Reading the interface of a minibinder for an ArsR-type protein

The starting design is a helical minibinder of 73 residues, modelled against an ArsR-type helix-turn-helix domain protein from Exiguobacterium. Every structure and binding outcome described here is computed, not measured.

Target sequence: MDSRHTEEQADLLALQKFQHNFENSLKSSIIYLLRDGALTIGELEQRIDQSHGQILEQLQELIEDGLVIQQMSEKVHGLAYYLTAPAEDLVRQFKESIRWSKQHIRY

Starting design: MSLSERIKEILKERLGVYNEEEVEVYEKVFEENPDASDEELIEAIGEALGDSDEELEDIYREIIEAHREEKAQ

Backbone model:
Amino acid sequence: MDSRHTEEQADLLALQKFQHNFENSLKSSIIYLLRDGALTIGELEQRIDQSHGQILEQLQELIEDGLVIQQMSEKVHGLAYYLTAPAEDLVRQFKESIRWSKQHIRY
Amino acid sequence: MSLSERIKEILKERLGVYNEEEVEVYEKVFEENPDASDEELIEAIGEALGDSDEELEDIYREIIEAHREEKAQ
């Protein structure tokens, strides 16, 4: 197997793992909404038309993937959710994807 | 079965998911408010979880009932 096929297979695997972490729009929406600081589930519900349980299910997966942390916070007066550093890097990529989408995809 | 396990069952049945930190919030609110009324507990839980609505408050009442039953034993 030549080095191009080996590198291509590694790229495809990395892309597949990336897509798995954002297999639905709810995960990417949660990450994007947390971009400016911590929010509670109630605050996420005000911004996303999903229930407490639906959001919690995705938050649990994001926590397990190392993209979100959960912590009691006096600043937001309750259990709050924060991005990790890897997830902050993803926000930058999401901003580029949003710009591309607005330019190239009909709404 | 323990209160913690009962809370997990209620949350799984009602929400389809549970989270250990949310379970600990319920237990902490009960521990910190031993003499609170049901309505005071509902308010404290909603504040500590950072969410509240009519459906969630029904869930909180079910969990409070489980707590009351454990204390009676």

The binder's L15, in helix 1, and V17, in the following loop, rest against target G53, with V17 also touching target L56. Binder N19, E21 and E22 face a patch formed by target H52, L56, Q60, Q70 and L79. Further along, the backbone of binder A48 hydrogen-bonds to that of target L79, and the backbone of binder G50 bonds to target T40 and G42. Binder D51 and L56 meet target H52, while binder D51 and D53 lie near target E45.

Each variant is compared with the parent sequence, meaning the best design so far. All edits are to the binder.

What does N19→I do in the loop before helix 2?

Prediction: It is predicted to impair binding severely. N19 packs against target L56 and hydrogen-bonds to target Q60 and Q70, whereas the variant has no reliable placement on the target. Isoleucine cannot form side-chain hydrogen bonds, which probably leaves those glutamines without a partner.

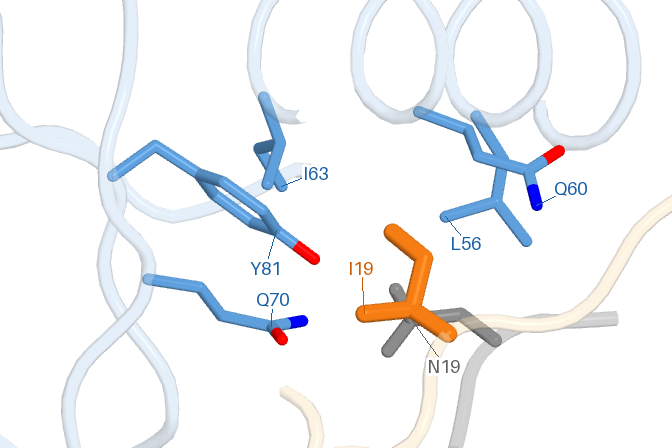
N19→I is shown near target L56, Q60 and Q70, with the old side chain gray, the new one orange and target residues blue. Each close-up shows one of several predicted models, with close polar atoms joined by dashes; the text counts only contacts that most of the models share.

How does D51→Q, in the loop after helix 3, fare?

Prediction: The variant is far less likely to bind, by the model. D51 lies against target I41, G42 and H52 and hydrogen-bonds to H52. Glutamine removes a negative charge near target E45, yet the binder no longer docks convincingly. The short acid's fit may matter more than that repulsion.

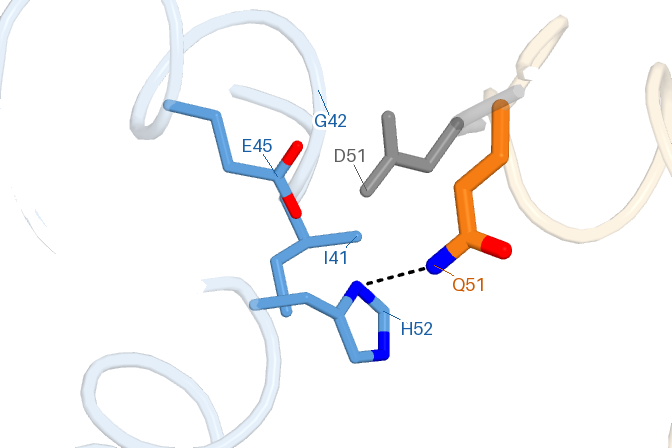
D51→Q is shown with target I41, G42, E45 and H52.

What follows from E22→D in helix 2?

Prediction: A large loss of binding is predicted. E22 hydrogen-bonds to target H52 and packs against target L56, and with aspartate the model settles on no clear complex. The charge is the same but the side chain is one carbon shorter, so reach appears to matter.

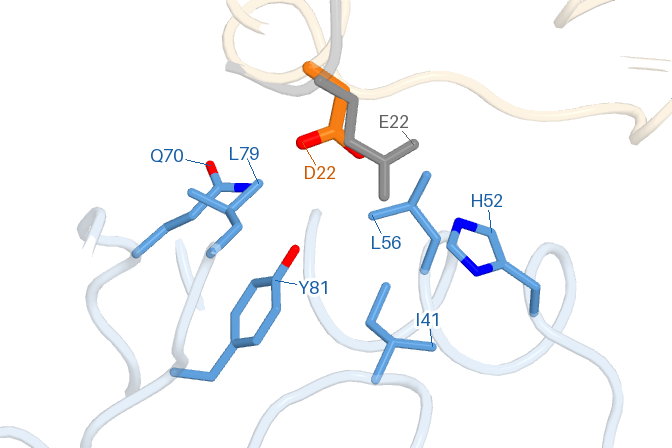
E22→D, laid onto the parent's pose, is shown near target H52, L56 and L79.

What about an aromatic ring in the first loop, N19→F?

Prediction: This edit is predicted to diminish binding sharply, and the binder's position becomes uncertain. A ring could in principle pack against target L56, but it is bulky and cannot replace asparagine's hydrogen bonds to target Q60 and Q70.

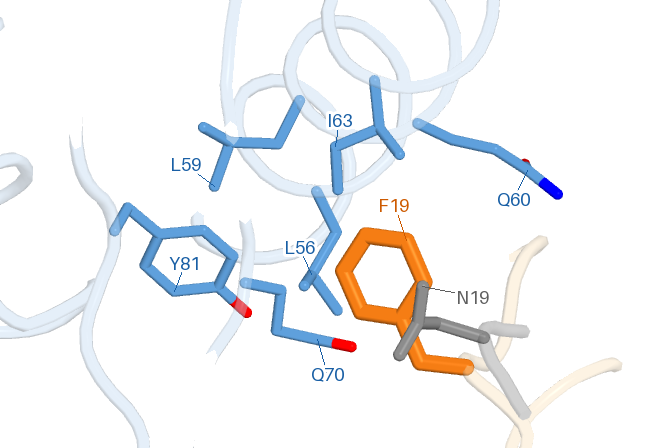
N19→F is shown near target L56, Q60, I63 and Q70.

How do A48→E in helix 3 and D51→E act together?

Prediction: The pair is predicted to impair binding greatly, and no dependable complex emerges. The edits put a larger, charged residue where the binder's backbone meets target L79 and lengthen the acid that bonds to target H52. Either could disturb the close fit, and their effects cannot be separated.

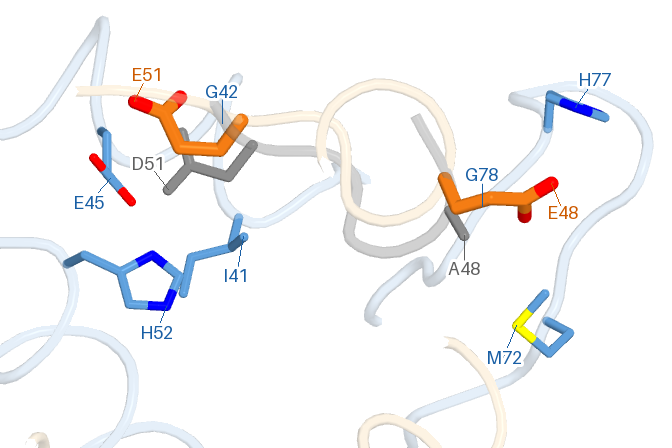
A48→E and D51→E are shown near target G42, H52, H77 and G78.

What happens when N19→D accompanies D51→Y?

Prediction: By the model, binding becomes much less likely. Aspartate keeps roughly the shape of N19 beside target Q60 and Q70, while tyrosine puts a large ring where D51 fits against target G42 and H52. The variant has no trustworthy pose, and this pair alone cannot show which edit is responsible.

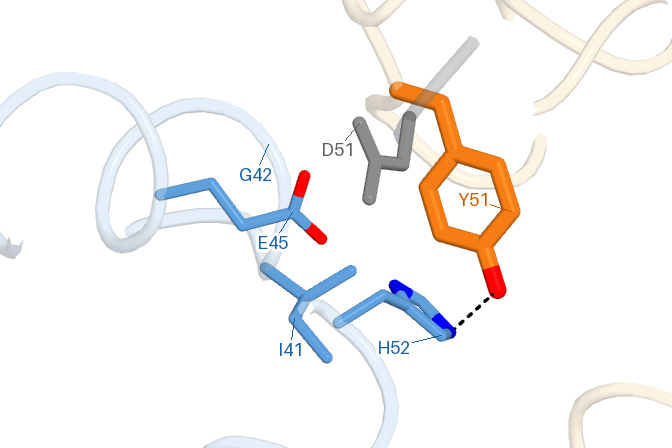
D51→Y is shown with target I41, G42, E45 and H52.

Where does D51→H lead?

Prediction: It is predicted to diminish binding heavily, leaving the docking unresolved. Histidine can form hydrogen bonds, but its ring is larger than aspartate and carries no negative charge. It probably cannot reproduce the parent's pairing with target H52.

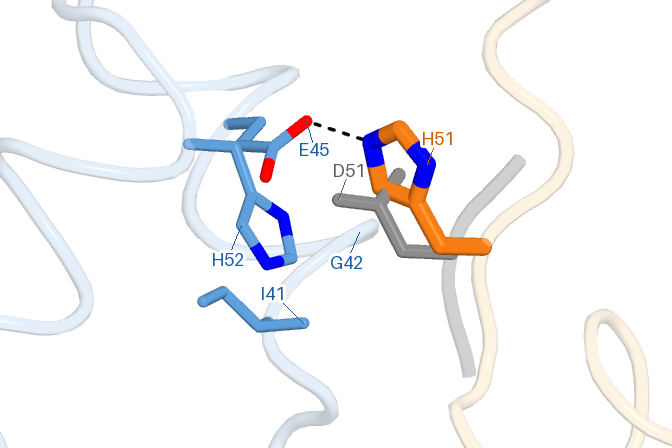
D51→H is shown beside target H52, with I41, G42 and E45 nearby.

What is the effect of reversing a charge with E22→K?

Prediction: The variant is much less likely to bind, by the model, and finds no definite placement. Lysine is long enough to cover target L56, but it cannot accept a hydrogen bond from target H52 as glutamate can. Taken with E22→D, this suggests that both length and an acidic tip are needed.

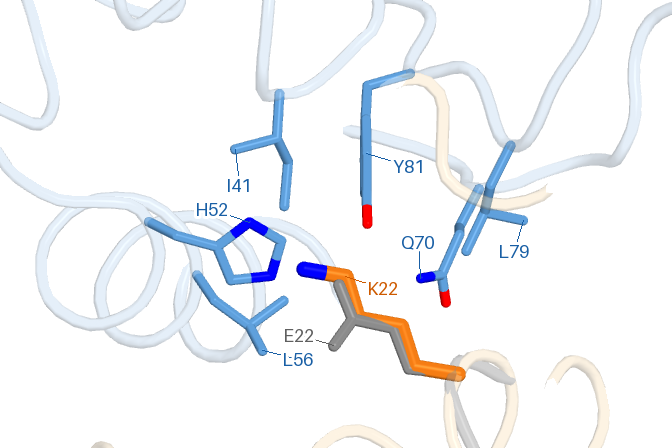
E22→K, overlaid on the parent's pose, is shown near target H52, L56 and Q70.

How does the binder respond to S2→T near its N-terminus and L49→I in helix 3?

Prediction: Together they are predicted to improve binding. Position 2 makes no lasting target contact before or after. L49 only grazes target L79, whereas I49 lightly touches target I41, H52 and L79, and binder E47 now packs against target H77. Isoleucine's different branching may settle this end of the helix, though neither edit is tested alone. Both are carried into the new parent sequence.

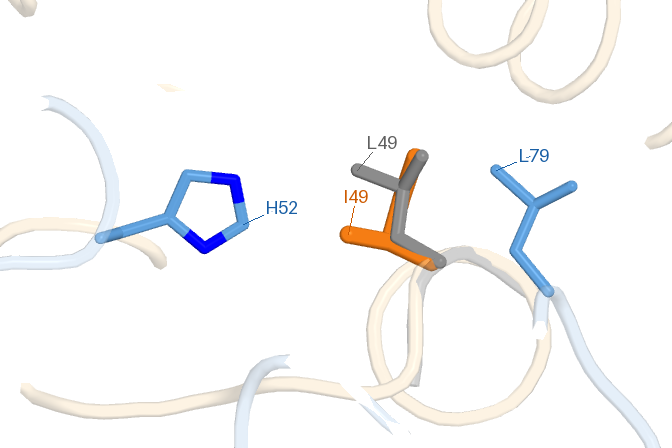
L49→I is shown with target H52 and L79.

What does E47→K do in helix 3?

Prediction: Binding is predicted to stay about the same. E47 packs against target H77, while lysine just brushes H77 and G78. Tolerance of the opposite charge suggests that this contact contributes little. The parent sequence keeps E47.

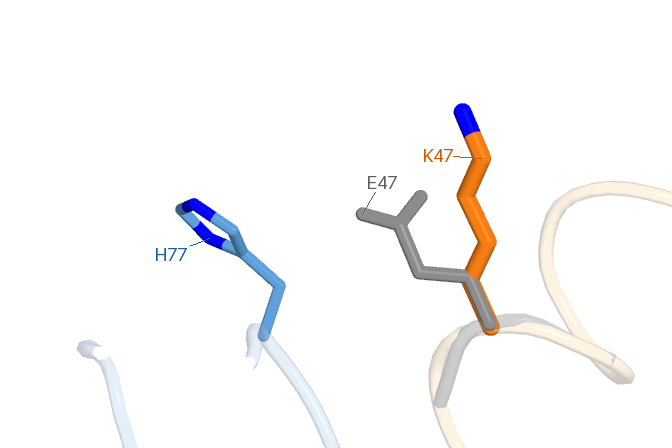
E47→K is shown beside target H77.

How does a flexible, nonpolar side chain fare in D51→M?

Prediction: The edit is predicted to impair binding severely, with no credible docked structure. Methionine might suit target I41 and avoids repelling target E45, but it gives up the hydrogen bond to target H52. Hydrophobic packing seems a poor substitute.

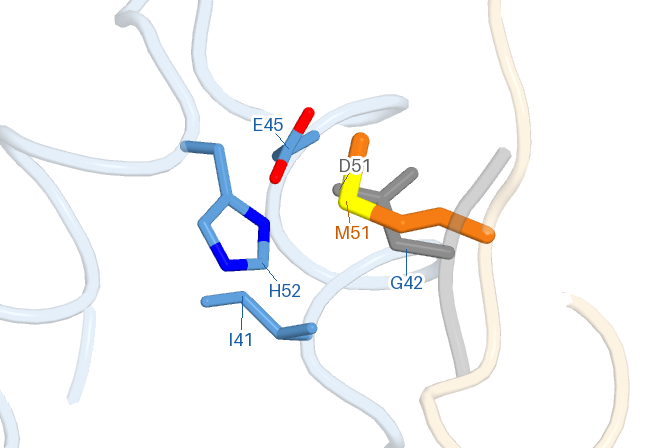
D51→M is shown among target I41, G42, E45 and H52.

What comes of combining E22→A with D51→S?

Prediction: This variant is far less likely to bind, by the model. In the parent, both acids hydrogen-bond to target H52, and E22 also packs against target L56 and L79. The small replacements probably leave H52 unpartnered, and the binder loses its defined position. The share of each edit is unknown.

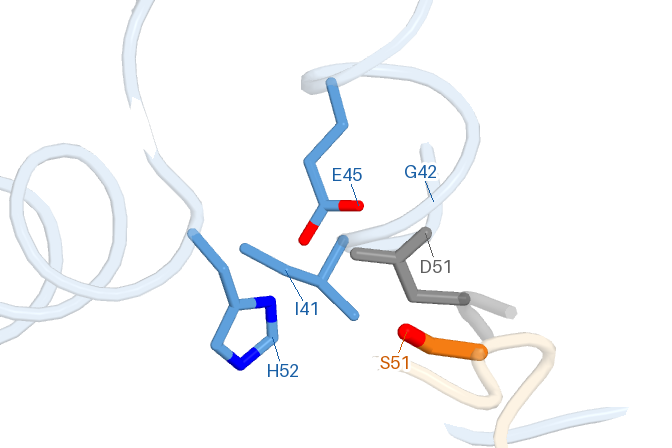
D51→S is shown with target I41, G42, E45 and H52.

What if N19→L and E22→L are made together?

Prediction: They are predicted to diminish binding drastically, and the model cannot place the binder with assurance. Leucines might seem a match for target L56 and L79, but they remove this parent's hydrogen bonds from N19 to target Q70 and from E22 to target H52. The patch appears to need polar partners, although neither edit is isolated.

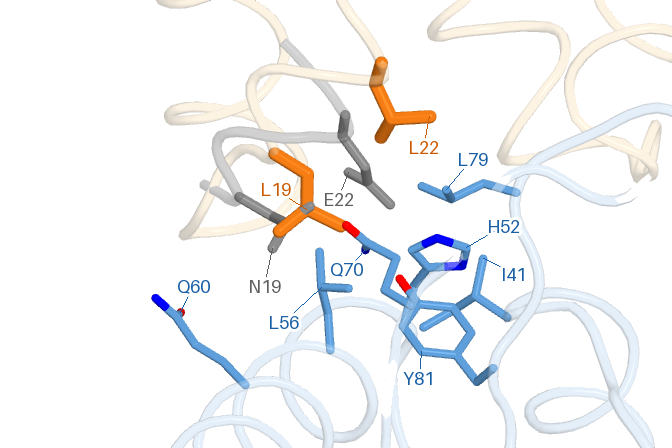
N19→L and E22→L are shown near target H52, L56, Q70 and L79.

What is the result of V25→Y in helix 2?

Prediction: A steep drop in binding is predicted. Valine packs against target L79, whereas tyrosine lies against target M72 instead, and binder E47 loses its contact with target H77. The binder still docks, but the larger ring may disturb its seating on the target's strands.

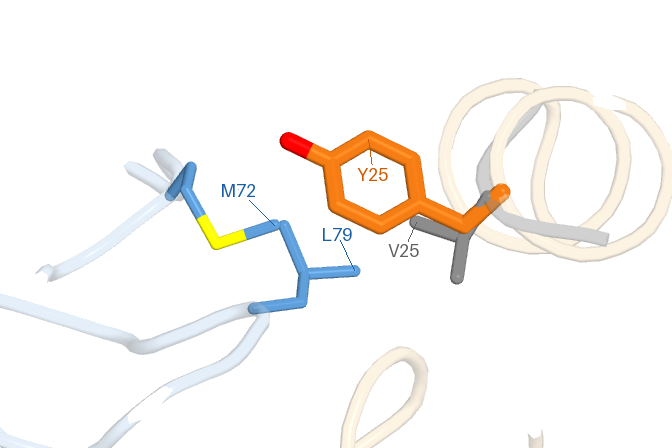
V25→Y is shown with target M72 and L79.

How does E21→M, also in helix 2, compare?

Prediction: It is predicted to boost binding. Methionine packs against target Q70 and L79, just as glutamate does. Elsewhere, binder D53 gains contact with target E45, and binder D51 loses contact with target I41. Since E21 has no hydrogen bond to the target to lose, an uncharged chain of similar length plausibly suits the nonpolar L79 better. M21 joins the parent sequence.

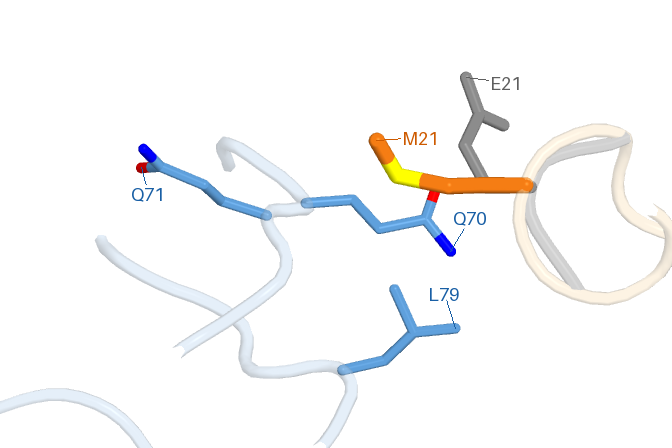
E21→M is shown with target Q70, Q71 and L79.

What do V25→M and D51→K do as a pair?

Prediction: They are predicted to impair binding greatly, leaving no well-defined complex. V25 lightly touches target M72 and L79 in this parent, and methionine needs more room. Lysine could attract target E45 but removes the acid bonded to target H52. Earlier edits at position 51 make the lysine a likely cause, though methionine may contribute.

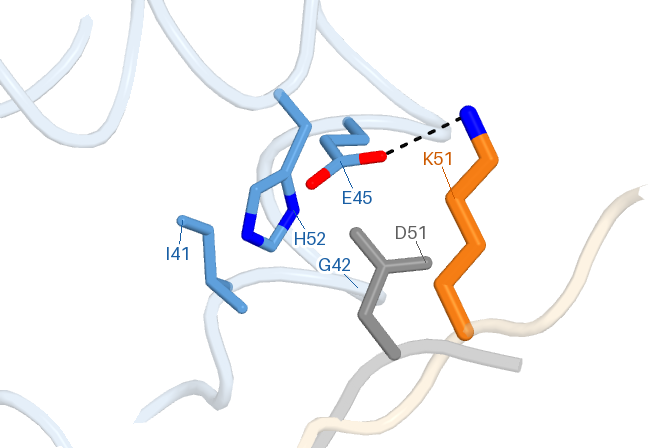
D51→K is shown with target I41, G42, E45 and H52.

What happens with D53→G in the loop before helix 4?

Prediction: The variant is about as likely to bind as its parent, by the model. D53 touches the like-charged target E45, while glycine makes no persistent contact. Lost packing may offset the relief of repulsion, or both may be minor. The edit is not carried forward.

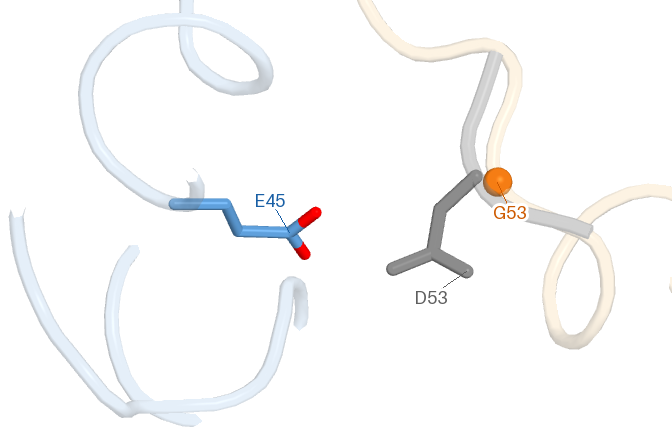
D53→G is shown beside target E45.

How do the neighbouring loop edits Y18→S and N19→D fare?

Prediction: They are predicted to leave binding essentially unchanged. Y18 only skims target Q60, whereas S18 hydrogen-bonds to it through the backbone. Like asparagine, D19 packs against target L56 and bonds to target Q60 and Q70. Binder M21, V25 and D51 gain packing on target Q71, M72 and I41 respectively, while binder E22 and D53 lose theirs on target L56 and E45. Aspartate is therefore tolerated in this setting, which points toward D51→Y as the problem in the earlier pair. The parent sequence is retained.

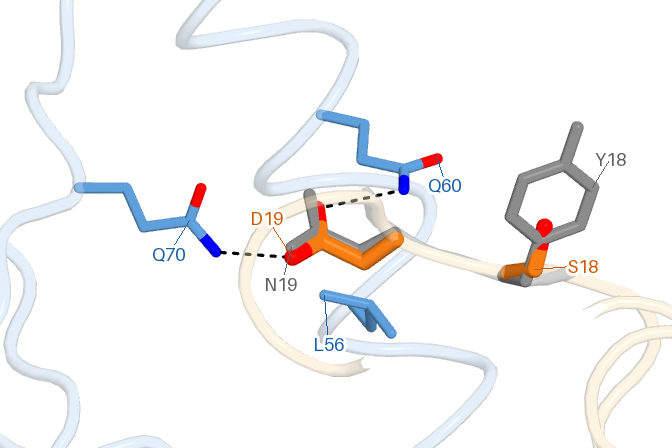
Y18→S and N19→D are shown with target L56, Q60 and Q70.

The best design overall carries S2→T, E21→M and L49→I. It has a confidently modelled interface and is predicted to bind far better than the starting design.

Final design: MTLSERIKEILKERLGVYNEMEVEVYEKVFEENPDASDEELIEAIGEAIGDSDEELEDIYREIIEAHREEKAQ

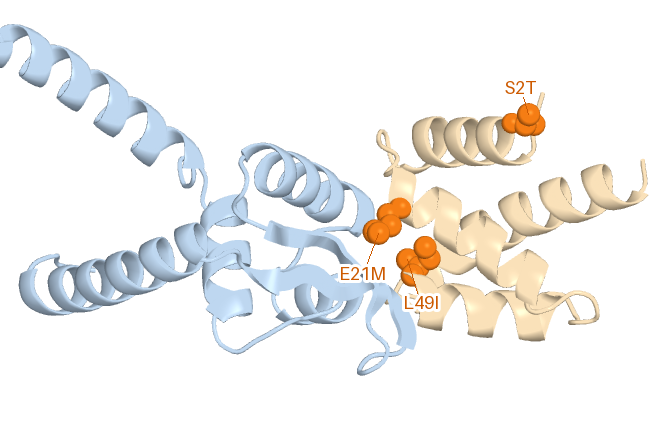
The final complex is shown with the target pale blue, the binder pale orange and the side chains that differ from the start as orange spheres.

For this target, the predictions favor a binder that meets target H52 with acids of particular lengths, glutamate at binder position 22 and aspartate at 51. Every variant that replaces either has a large predicted loss, even when it removes the like charge near target E45. Position 19 calls for a small polar side chain, asparagine or, alongside S18, aspartate, that can hydrogen-bond to target Q60 and Q70.

Around these polar anchors, the predictions favor methionine at binder position 21 against target Q70 and L79, a compact valine at 25, and isoleucine at 49, tested only together with T2. The best design also keeps V17 against target G53 and L56, along with the backbone bonds from A48 to target L79 and from G50 to target T40 and G42. Binder positions 47 and 53 appear more forgiving. The changes to avoid, by the model, are nonpolar residues at 19, added bulk at 25, and any change of length or charge in the acids facing target H52.